Our target is the Bro-N domain-containing protein from Bacteroidaceae.

Target sequence: MVRKGFFEIEPAPGKPEGISVRIEPGADGDVWMTVNDIVKAYGVFYQTVRAGLKALKKSGDFDEYRDVKIERFTYKGKTCSIELYNLRIVIALGFKMNGLTCQRFRKWVASRLAESYQRKPSALFLYMGKDTFIS

Starting nanobody, numbered sequentially along the chain: EVQLVESGGGLVQPGGSLRLSCAASGYTDSIYEMGWYRQAPGKGREFVAAISRSGSTLYADSVKGRFTISRDNSKNTVYLQMNSLRAEDTAVYYCAAFSIYDPPGFYWGQGTQVTVSS

Modelled complex:
């Protein structure tokens, strides 16, 4: 069985955002999740995830070639398939869907991005540098 | 595994009411949400309503204000109260349960026919 990775959000009352987020890449360095897996991760209704995926496709934030994998199998003589969504889509869904866990996840992501800039002052100067004169 | 048995379907006039029931058995402790889907002849299965373990509800736009999903105290039986029925509500109604373990995924009942006809 090919390892698909893991994306999990757990309550963490002692953390600033109230959650801890665990991301473990699979065999190809990405994370691949079914709609069922995404439901479990965010604690939302199944149909909420389906609506979020539709919204991402409509808005153009959804690249079916890159972000979706189809696993095919045979069941009772018929070819069946299941769609898997990569980490980029899973994260994007957290920003499209309503729910307490989604809200906390969005805050968690924003904090991590802001912290990466604050911890790399020379990267900040490089980001500013081409049109900015700093001495 | 989870088994689901629906009941309460039947023939009803437009504007009438029906109440569907779905009893879950087996590994019910892992059920995360239960709900109803429906399938008209020649069409795909469509979402109707869902209820979470905590009692939160979600409805398809086509049934809001007319249908009410609820569950009993054991949380192993869900109900769909269908009011103000219309011809387009005619379908086989399937109970569904989403389980997070043993094995994870959707479990389906065998369906109960609802026919709205004068």
């Amino acid at each position: 069985m090919v390892r698909k990775g893991f994306f999990e959000i757990e309550p963490a009352p002692g953390k600033p955002e109230g959650i801890s987020v665990r991301i473990e890449p699979g065999a190809d360095g990405d994370v691949w999740m079914t709609v069922n897996d995404i439901v479990k991760a965010y604690g939302v209704f199944y149909q909420t995830v389906r609506a979020g995926l539709k919204a991402l496709k409509k808005s153009g934030d959804f690249d079916e070639y890159r972000d979706v994998k189809i696993e095919r199998f045979t069941y009772k003589g018929k070819t069946c398939s299941i769609e898997l969504y990569n980490l980029r889509i899973v994260i994007a869904l957290g920003f499209k869907m309503n729910g307490l866990t989604c809200q906390r996840f969005r805050k968690w992501v924003a904090s991590r991005l802001a912290e990466s800039y604050q911890r790399k002052p020379s990267a900040l100067f490089l980001y500013m540098g081409k049109d900015t004169f700093i001495s | 595994e989870v088994q689901l048995v629906e009941s309460g379907g039947g023939l009803v006039q437009p504007g009438g009411s029906l109440r569907l029931s779905c009893a879950a058995s087996g590994y019910t402790d892992s059920i995360y949400e239960m709900g109803w889907y429906r399938q008209a002849p020649g069409k795909g299965r469509e979402f109707v309503a869902a209820i979470s373990r905590s009692g939160s509800t979600l409805y398809a736009d086509s049934v809001k204000g007319r249908f009410t999903i609820s569950r009993d105290n054991s949380k192993n039986t869900v109900y769909l109260q269908m009011n103000s029925l219309r011809a387009e509500d005619t379908a086989v109604y399937y109970c569904a349960a989403f389980s997070i373990y043993d094995p994870p995924g959707f479990y389906w009942g065998q369906g109960t026919q609802v026919t709205v006809s004068s």

Every structure and binding outcome here is a computed prediction, not a measurement.

## Step 1: E33Q

We begin in the binder's CDR1, where predicted binding to the target under E33Q is improved. The original glutamate rests against target F45 and hydrogen-bonds to the backbone of target Y46. Glutamine keeps those contacts and adds a hydrogen bond to the backbone of target V44. An amide can donate as well as accept, so it probably suits this exposed backbone better than a carboxylate does. E33Q becomes our baseline.

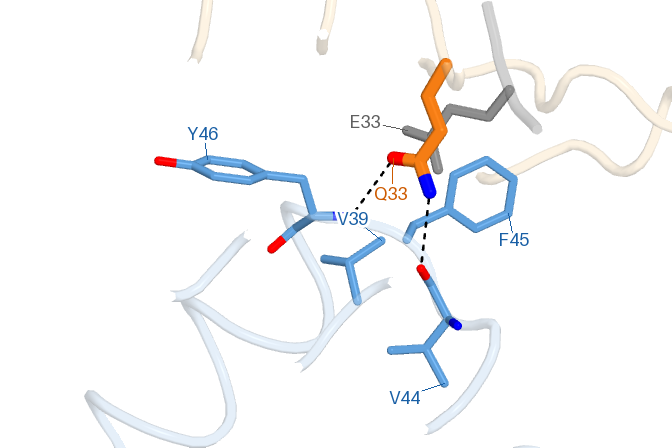
E33Q beside target V39, V44, F45 and Y46, with the old side chain in gray, the new one in orange and target residues in blue. Dashes in these pictures mark polar contacts in a single prediction; the text counts only contacts that most of the models share.

## Step 2: L58I

Basically, L58I in CDR2 pushes predicted binding downward. Leucine lies against target F45, whereas the isoleucine variant cannot be placed reliably on the target. These side chains match in size and are both hydrophobic, so the likely issue is shape: isoleucine branches closer to the backbone. We keep leucine.

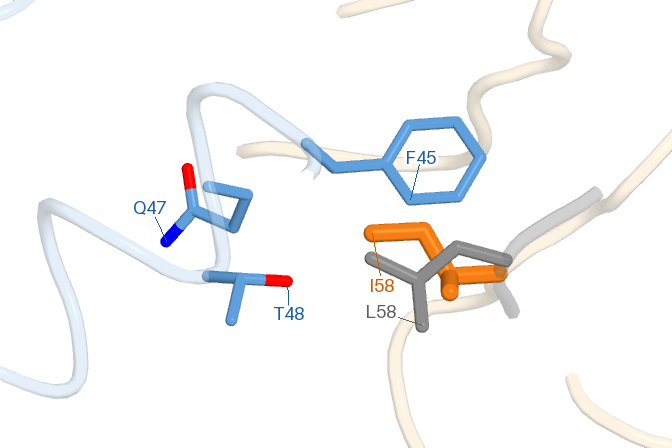
L58I with target F45, Q47 and T48.

## Step 3: Q33R

Back in CDR1, there is reason to expect that Q33R makes binding much weaker. Glutamine bonds to the backbone of target V44 and Y46; with arginine, no dependable complex emerges. Arginine can donate hydrogen bonds too, but its length and positive charge may be hard to accommodate here.

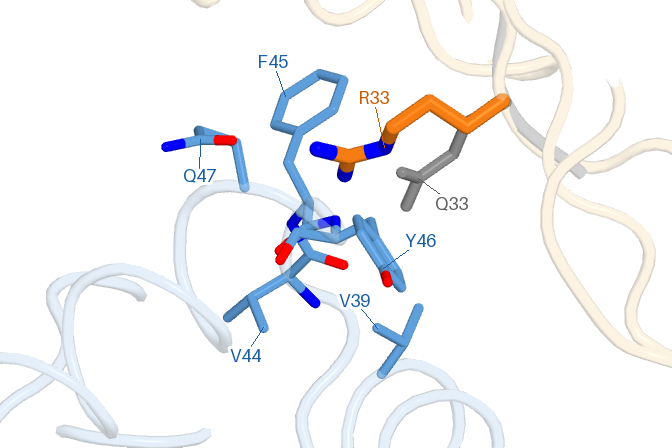
Q33R overlaid on the baseline pose, with target V39, V44, F45, Y46 and Q47.

## Step 4: A50I

The A50I variant, edited in CDR2, is predicted to engage the target far less strongly than the baseline does. Alanine's methyl group touches target F45, and enlarging it leaves the binding arrangement uncertain. A bigger hydrophobic group helps only where there is room, and I suspect there is little here.

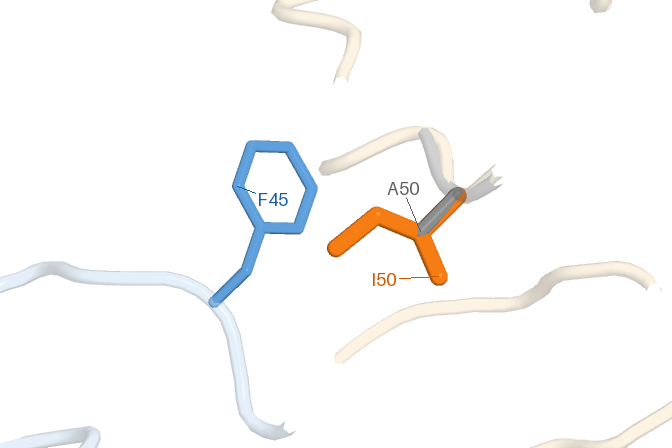
A50I overlaid on the baseline pose, next to target F45.

## Step 5: Y27R

Modelled binding under Y27R, in CDR1, is essentially preserved. Neither tyrosine nor arginine makes lasting contact with the target, which probably explains the tolerance. Elsewhere, binder framework residue Y37 loses its hydrogen bond to target Q47, at no evident cost. Without a gain, the baseline keeps tyrosine.

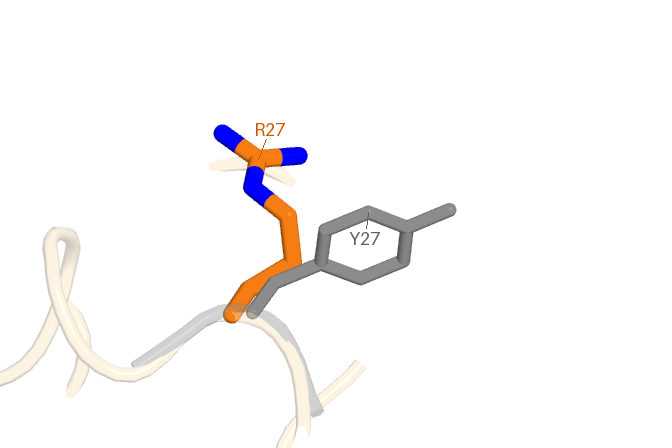
Y27R with the old binder overlaid on the new pose and no target residue near enough to draw.

## Step 6: D102N

Moving to CDR3, D102N basically leaves predicted binding where it is. Aspartate hydrogen-bonds to target Y75, while asparagine finds no consistent partner. So a hydrogen bond can appear in a structure and seemingly contribute little, perhaps because water serves those groups equally well. We stay with aspartate.

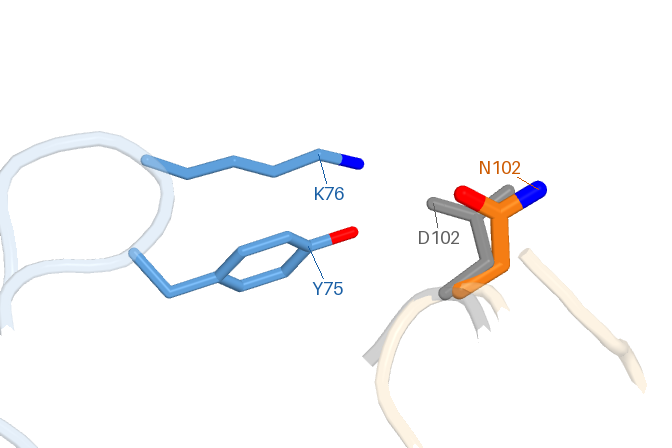
D102N with target Y75 and K76.

## Step 7: Q33K

We have reason to expect that Q33K in CDR1 makes binding much weaker. Glutamine's fit against target V44, F45 and Y46 gives way to a complex with no clear arrangement. Lysine cannot accept a hydrogen bond through its charged tip and, like arginine, may bring positive charge where nothing compensates for it.

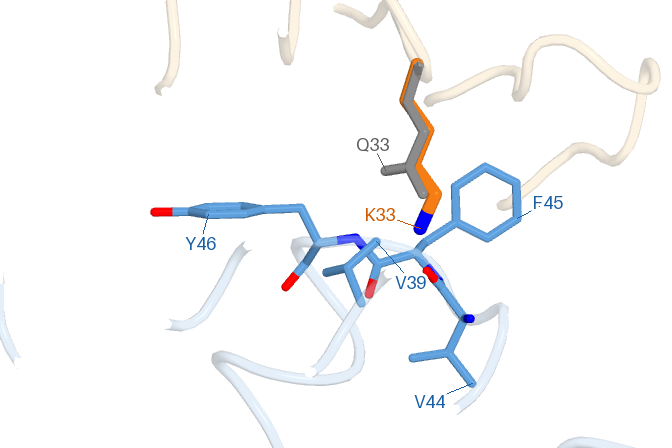
Q33K overlaid on the baseline pose, with target V39, V44, F45 and Y46.

## Step 8: Q33A

At the same position, the Q33A variant is computed to engage the target far less strongly than the baseline. It has no convincing docked structure, and this time we can hardly blame crowding or charge. Alanine simply removes the reach and the amide, suggesting that glutamine's bonds to the target backbone do real work.

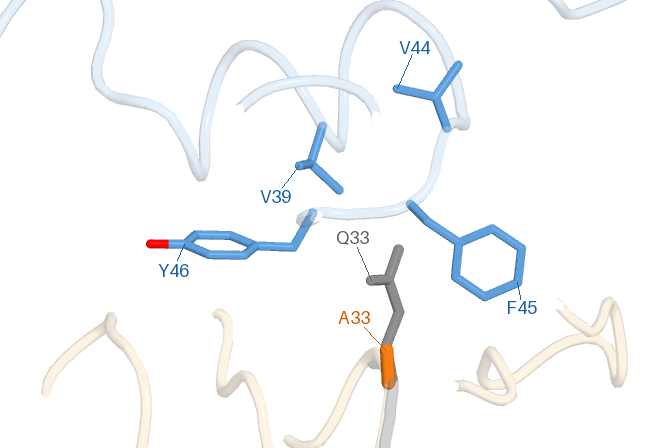
Q33A overlaid on the baseline pose, with target V39, V44, F45 and Y46.

## Step 9: I51L

Predicted binding under I51L, in CDR2, is about unchanged. Isoleucine only grazes target F45, and so does leucine. Compare binder position 58, where exchanging these same isomers is costly: branching seems to matter less when the side chain is hardly involved with the target. The edit is not carried forward.

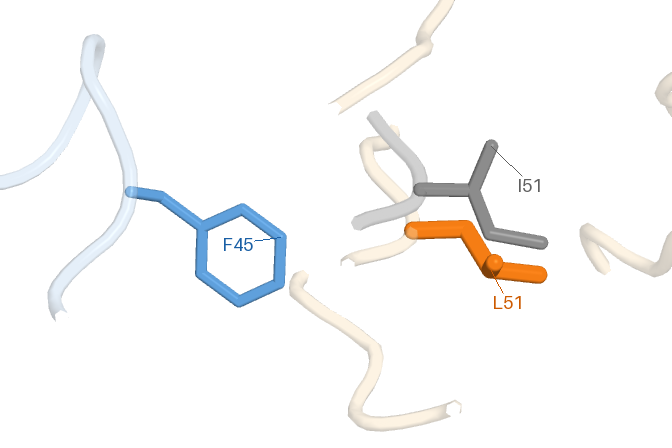
I51L with target F45.

## Step 10: Q33I

Basically, Q33I in CDR1 pushes modelled binding sharply downward. Isoleucine might in principle lie against target F45, but its side chain cannot replace glutamine's bonds to the backbone of target V44 and Y46, and the variant finds no reliable placement. Hydrophobic bulk appears to be no substitute for that polar tip, so glutamine stays.

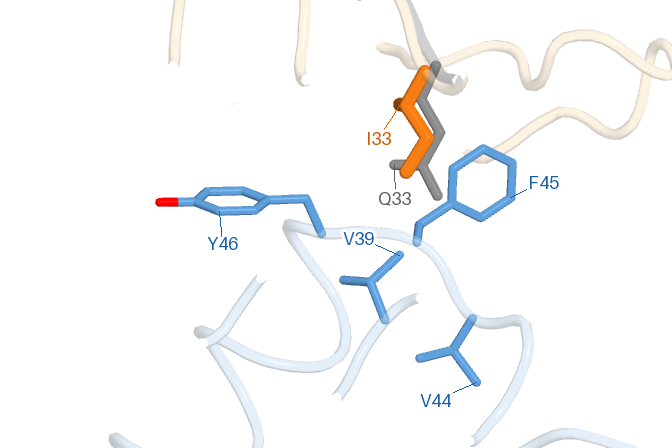
Q33I overlaid on the baseline pose, with target V39, V44, F45 and Y46.

## Step 11: L58K

There is reason to expect that L58K, in CDR2, weakens binding greatly. Leucine gives target F45 a compact, nonpolar surface; with lysine, we cannot say where the binder sits. Taken with the isoleucine result, this suggests that changing leucine's shape hurts, and substituting a flexible, charged chain hurts more.

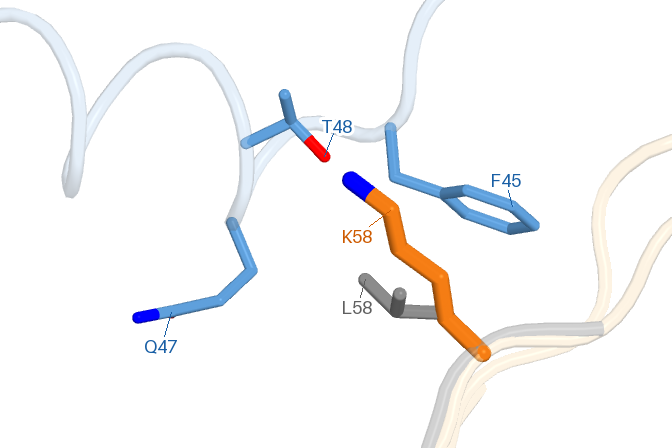
L58K overlaid on the baseline pose, with target F45, Q47 and T48.

## Step 12: F98T

The F98T variant, edited in CDR3, is predicted to engage the target about as strongly as the baseline. Phenylalanine touches target N36, V39 and Y46, and the smaller threonine retains only Y46. But notice the rest of the loop. The backbones of binder S99 and G105 gain hydrogen bonds to target N36, and binder P104 settles against target I82. Those contacts plausibly offset the missing ring. The baseline stays as it is.

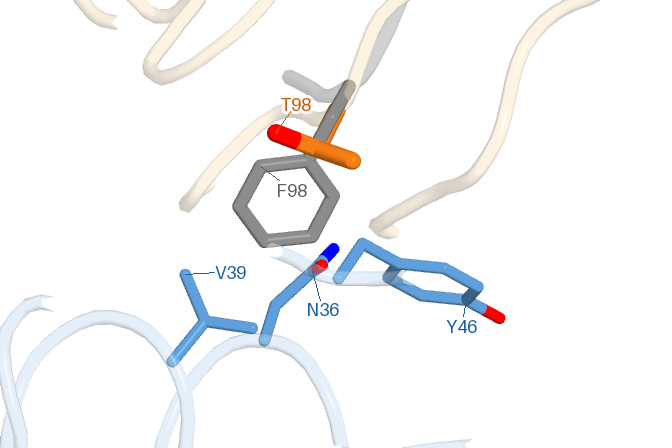
F98T with target N36, V39 and Y46.

## Step 13: F106Y

Computed binding under F106Y, also in CDR3, is severely impaired. Phenylalanine leans on target Y46, and adding just a hydroxyl leaves us without a trustworthy complex. That group may clash or be buried without a partner, though the contacts cannot settle the cause. We keep phenylalanine.

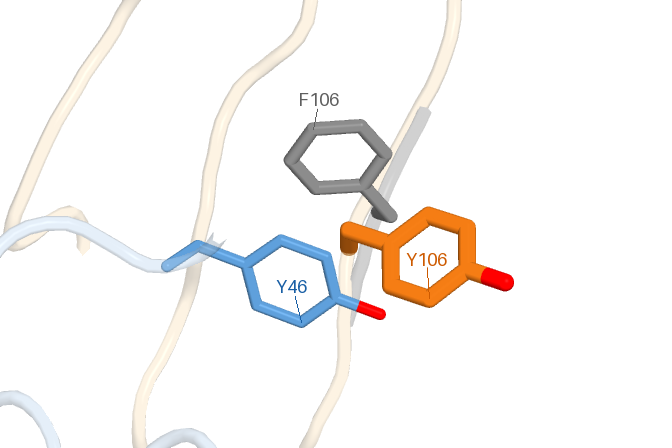
F106Y with target Y46.

## Step 14: S52P

In CDR2, S52P pushes predicted binding a long way down. Serine sits against target F45, while the proline variant has no well-defined position on the target. Proline restricts the backbone and removes both its NH and serine's hydroxyl, so it may distort the loop around that ring. Serine stays.

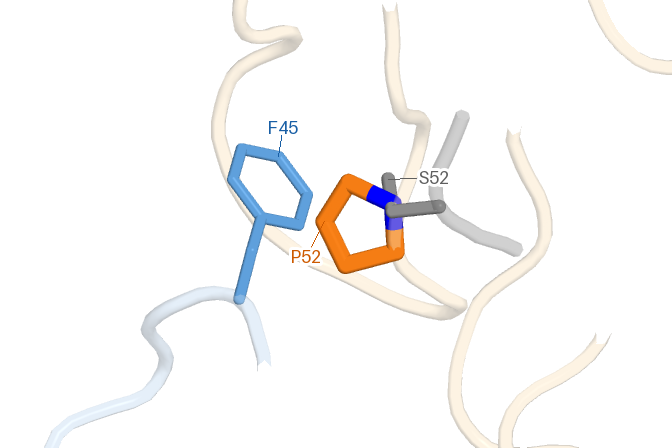
S52P with target F45.

## Step 15: F98Y

Returning to CDR3, there is reason to expect that F98Y makes binding much stronger. Tyrosine keeps the contact with target Y46, gives up target V39, and turns simple packing against target N36 into a hydrogen bond. Over in CDR1, binder Y32 now touches target G43 and bonds to the backbone of target G43 and V44, while binder Q33 releases its bond to V44.

My reading is that tyrosine holds a polar group within reach of target N36, something phenylalanine lacks and threonine is too short to do. The CDR1 rearrangement may contribute too. F98Y joins E33Q in the baseline.

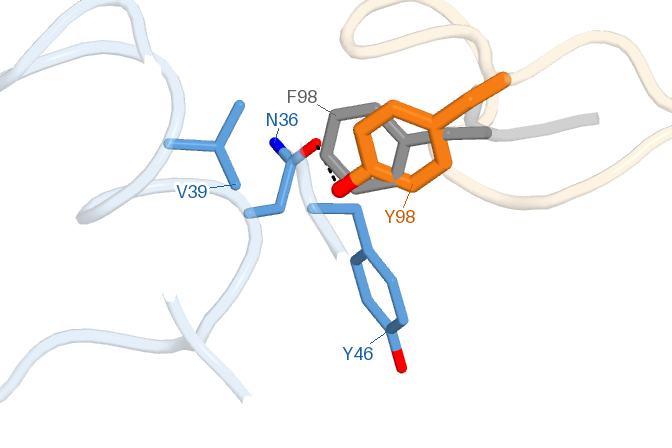
F98Y with target N36, V39 and Y46.

## Step 16: P104Y

The P104Y variant, another CDR3 edit, is modelled as engaging the target far less strongly than this baseline. Proline rests on target N36; tyrosine meets target F73 instead. Meanwhile binder Y32 loses its hold on target G43 and V44, although binder Q33 regains its bond to the V44 backbone. The new aromatic contact seems to come at the price of shifting the wider interface, so we retain proline.

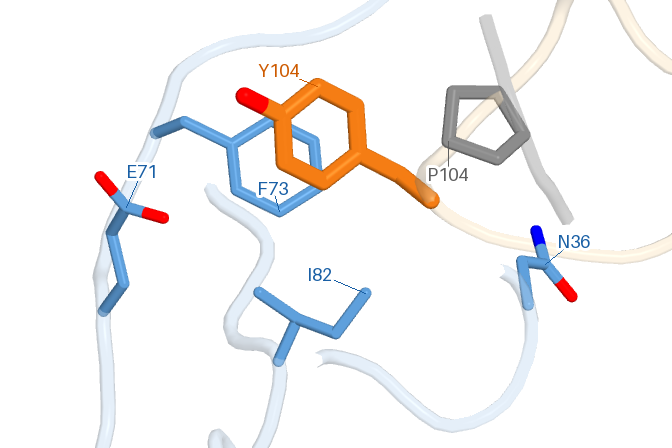
P104Y with the old binder overlaid on the new pose, showing target N36, E71, F73 and I82.

## Step 17: I100P

Predicted binding under I100P, in CDR3, is improved. Isoleucine touches target K40 and uses its backbone to hydrogen-bond to target N36. Proline gives up that bond but nestles against target N36, V39 and K40 together. Broader packing along this helix, perhaps with a stiffer loop, apparently outweighs the loss. We carry I100P forward.

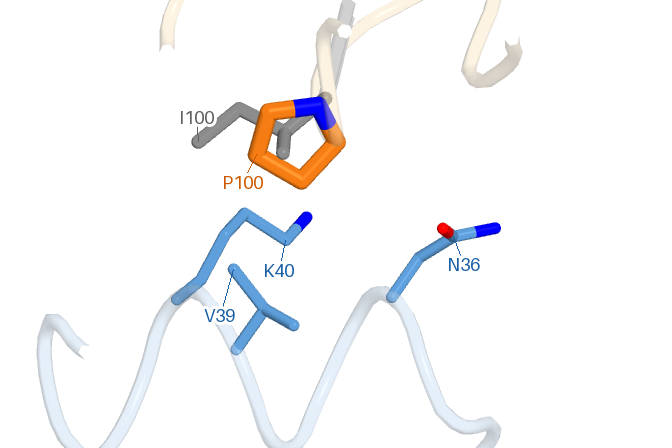
I100P with target N36, V39 and K40.

## What this target wants

Our best design combines E33Q, F98Y and I100P. It is predicted to bind far better than the starting nanobody, and its interface is modelled with confidence.

Final sequence: EVQLVESGGGLVQPGGSLRLSCAASGYTDSIYQMGWYRQAPGKGREFVAAISRSGSTLYADSVKGRFTISRDNSKNTVYLQMNSLRAEDTAVYYCAAYSPYDPPGFYWGQGTQVTVSS

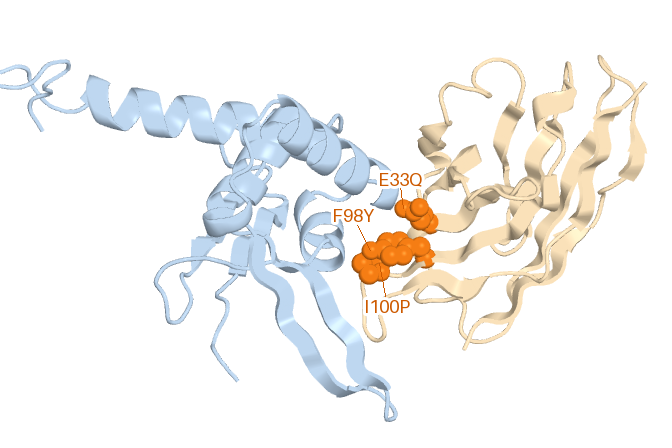
The whole final complex, with the target in pale blue, the binder in pale orange and the E33Q, F98Y and I100P side chains as orange spheres.

So what should you take away? Along the target's G43 to F45 loop and neighbouring Y46, the predictions favor hydrogen bonds to the backbone. In the final design, binder Y32 bonds to the backbone of target V44, and binder Q33 to the backbone of target Y46 as well as to target Q47. Glutamine is the best residue tried at binder position 33. Glutamate does less well, and arginine, lysine, alanine and isoleucine do far worse.

Around target F45, the predictions favor a close fit from binder A50, S52 and L58, with the untested S56 alongside. That means keeping position 50 small, avoiding proline at 52, and preferring leucine to isoleucine or lysine at 58.

Against target N36, V39, K40 and Y46, they favor CDR3 rings in particular places. Binder Y98 bonds to target N36 while touching Y46, binder P100 covers the helix, binder P104 rests on target N36, and binder F106 meets target Y46. Avoid tyrosine at binder positions 104 and 106. The edits tried at binder positions 27, 51 and 102 make little predicted difference.

Above all, the same chemistry fares differently from site to site. In this binder, the predictions favor proline at 100 but not at 52, and an added hydroxyl at 98, where it finds a partner, but not at 106.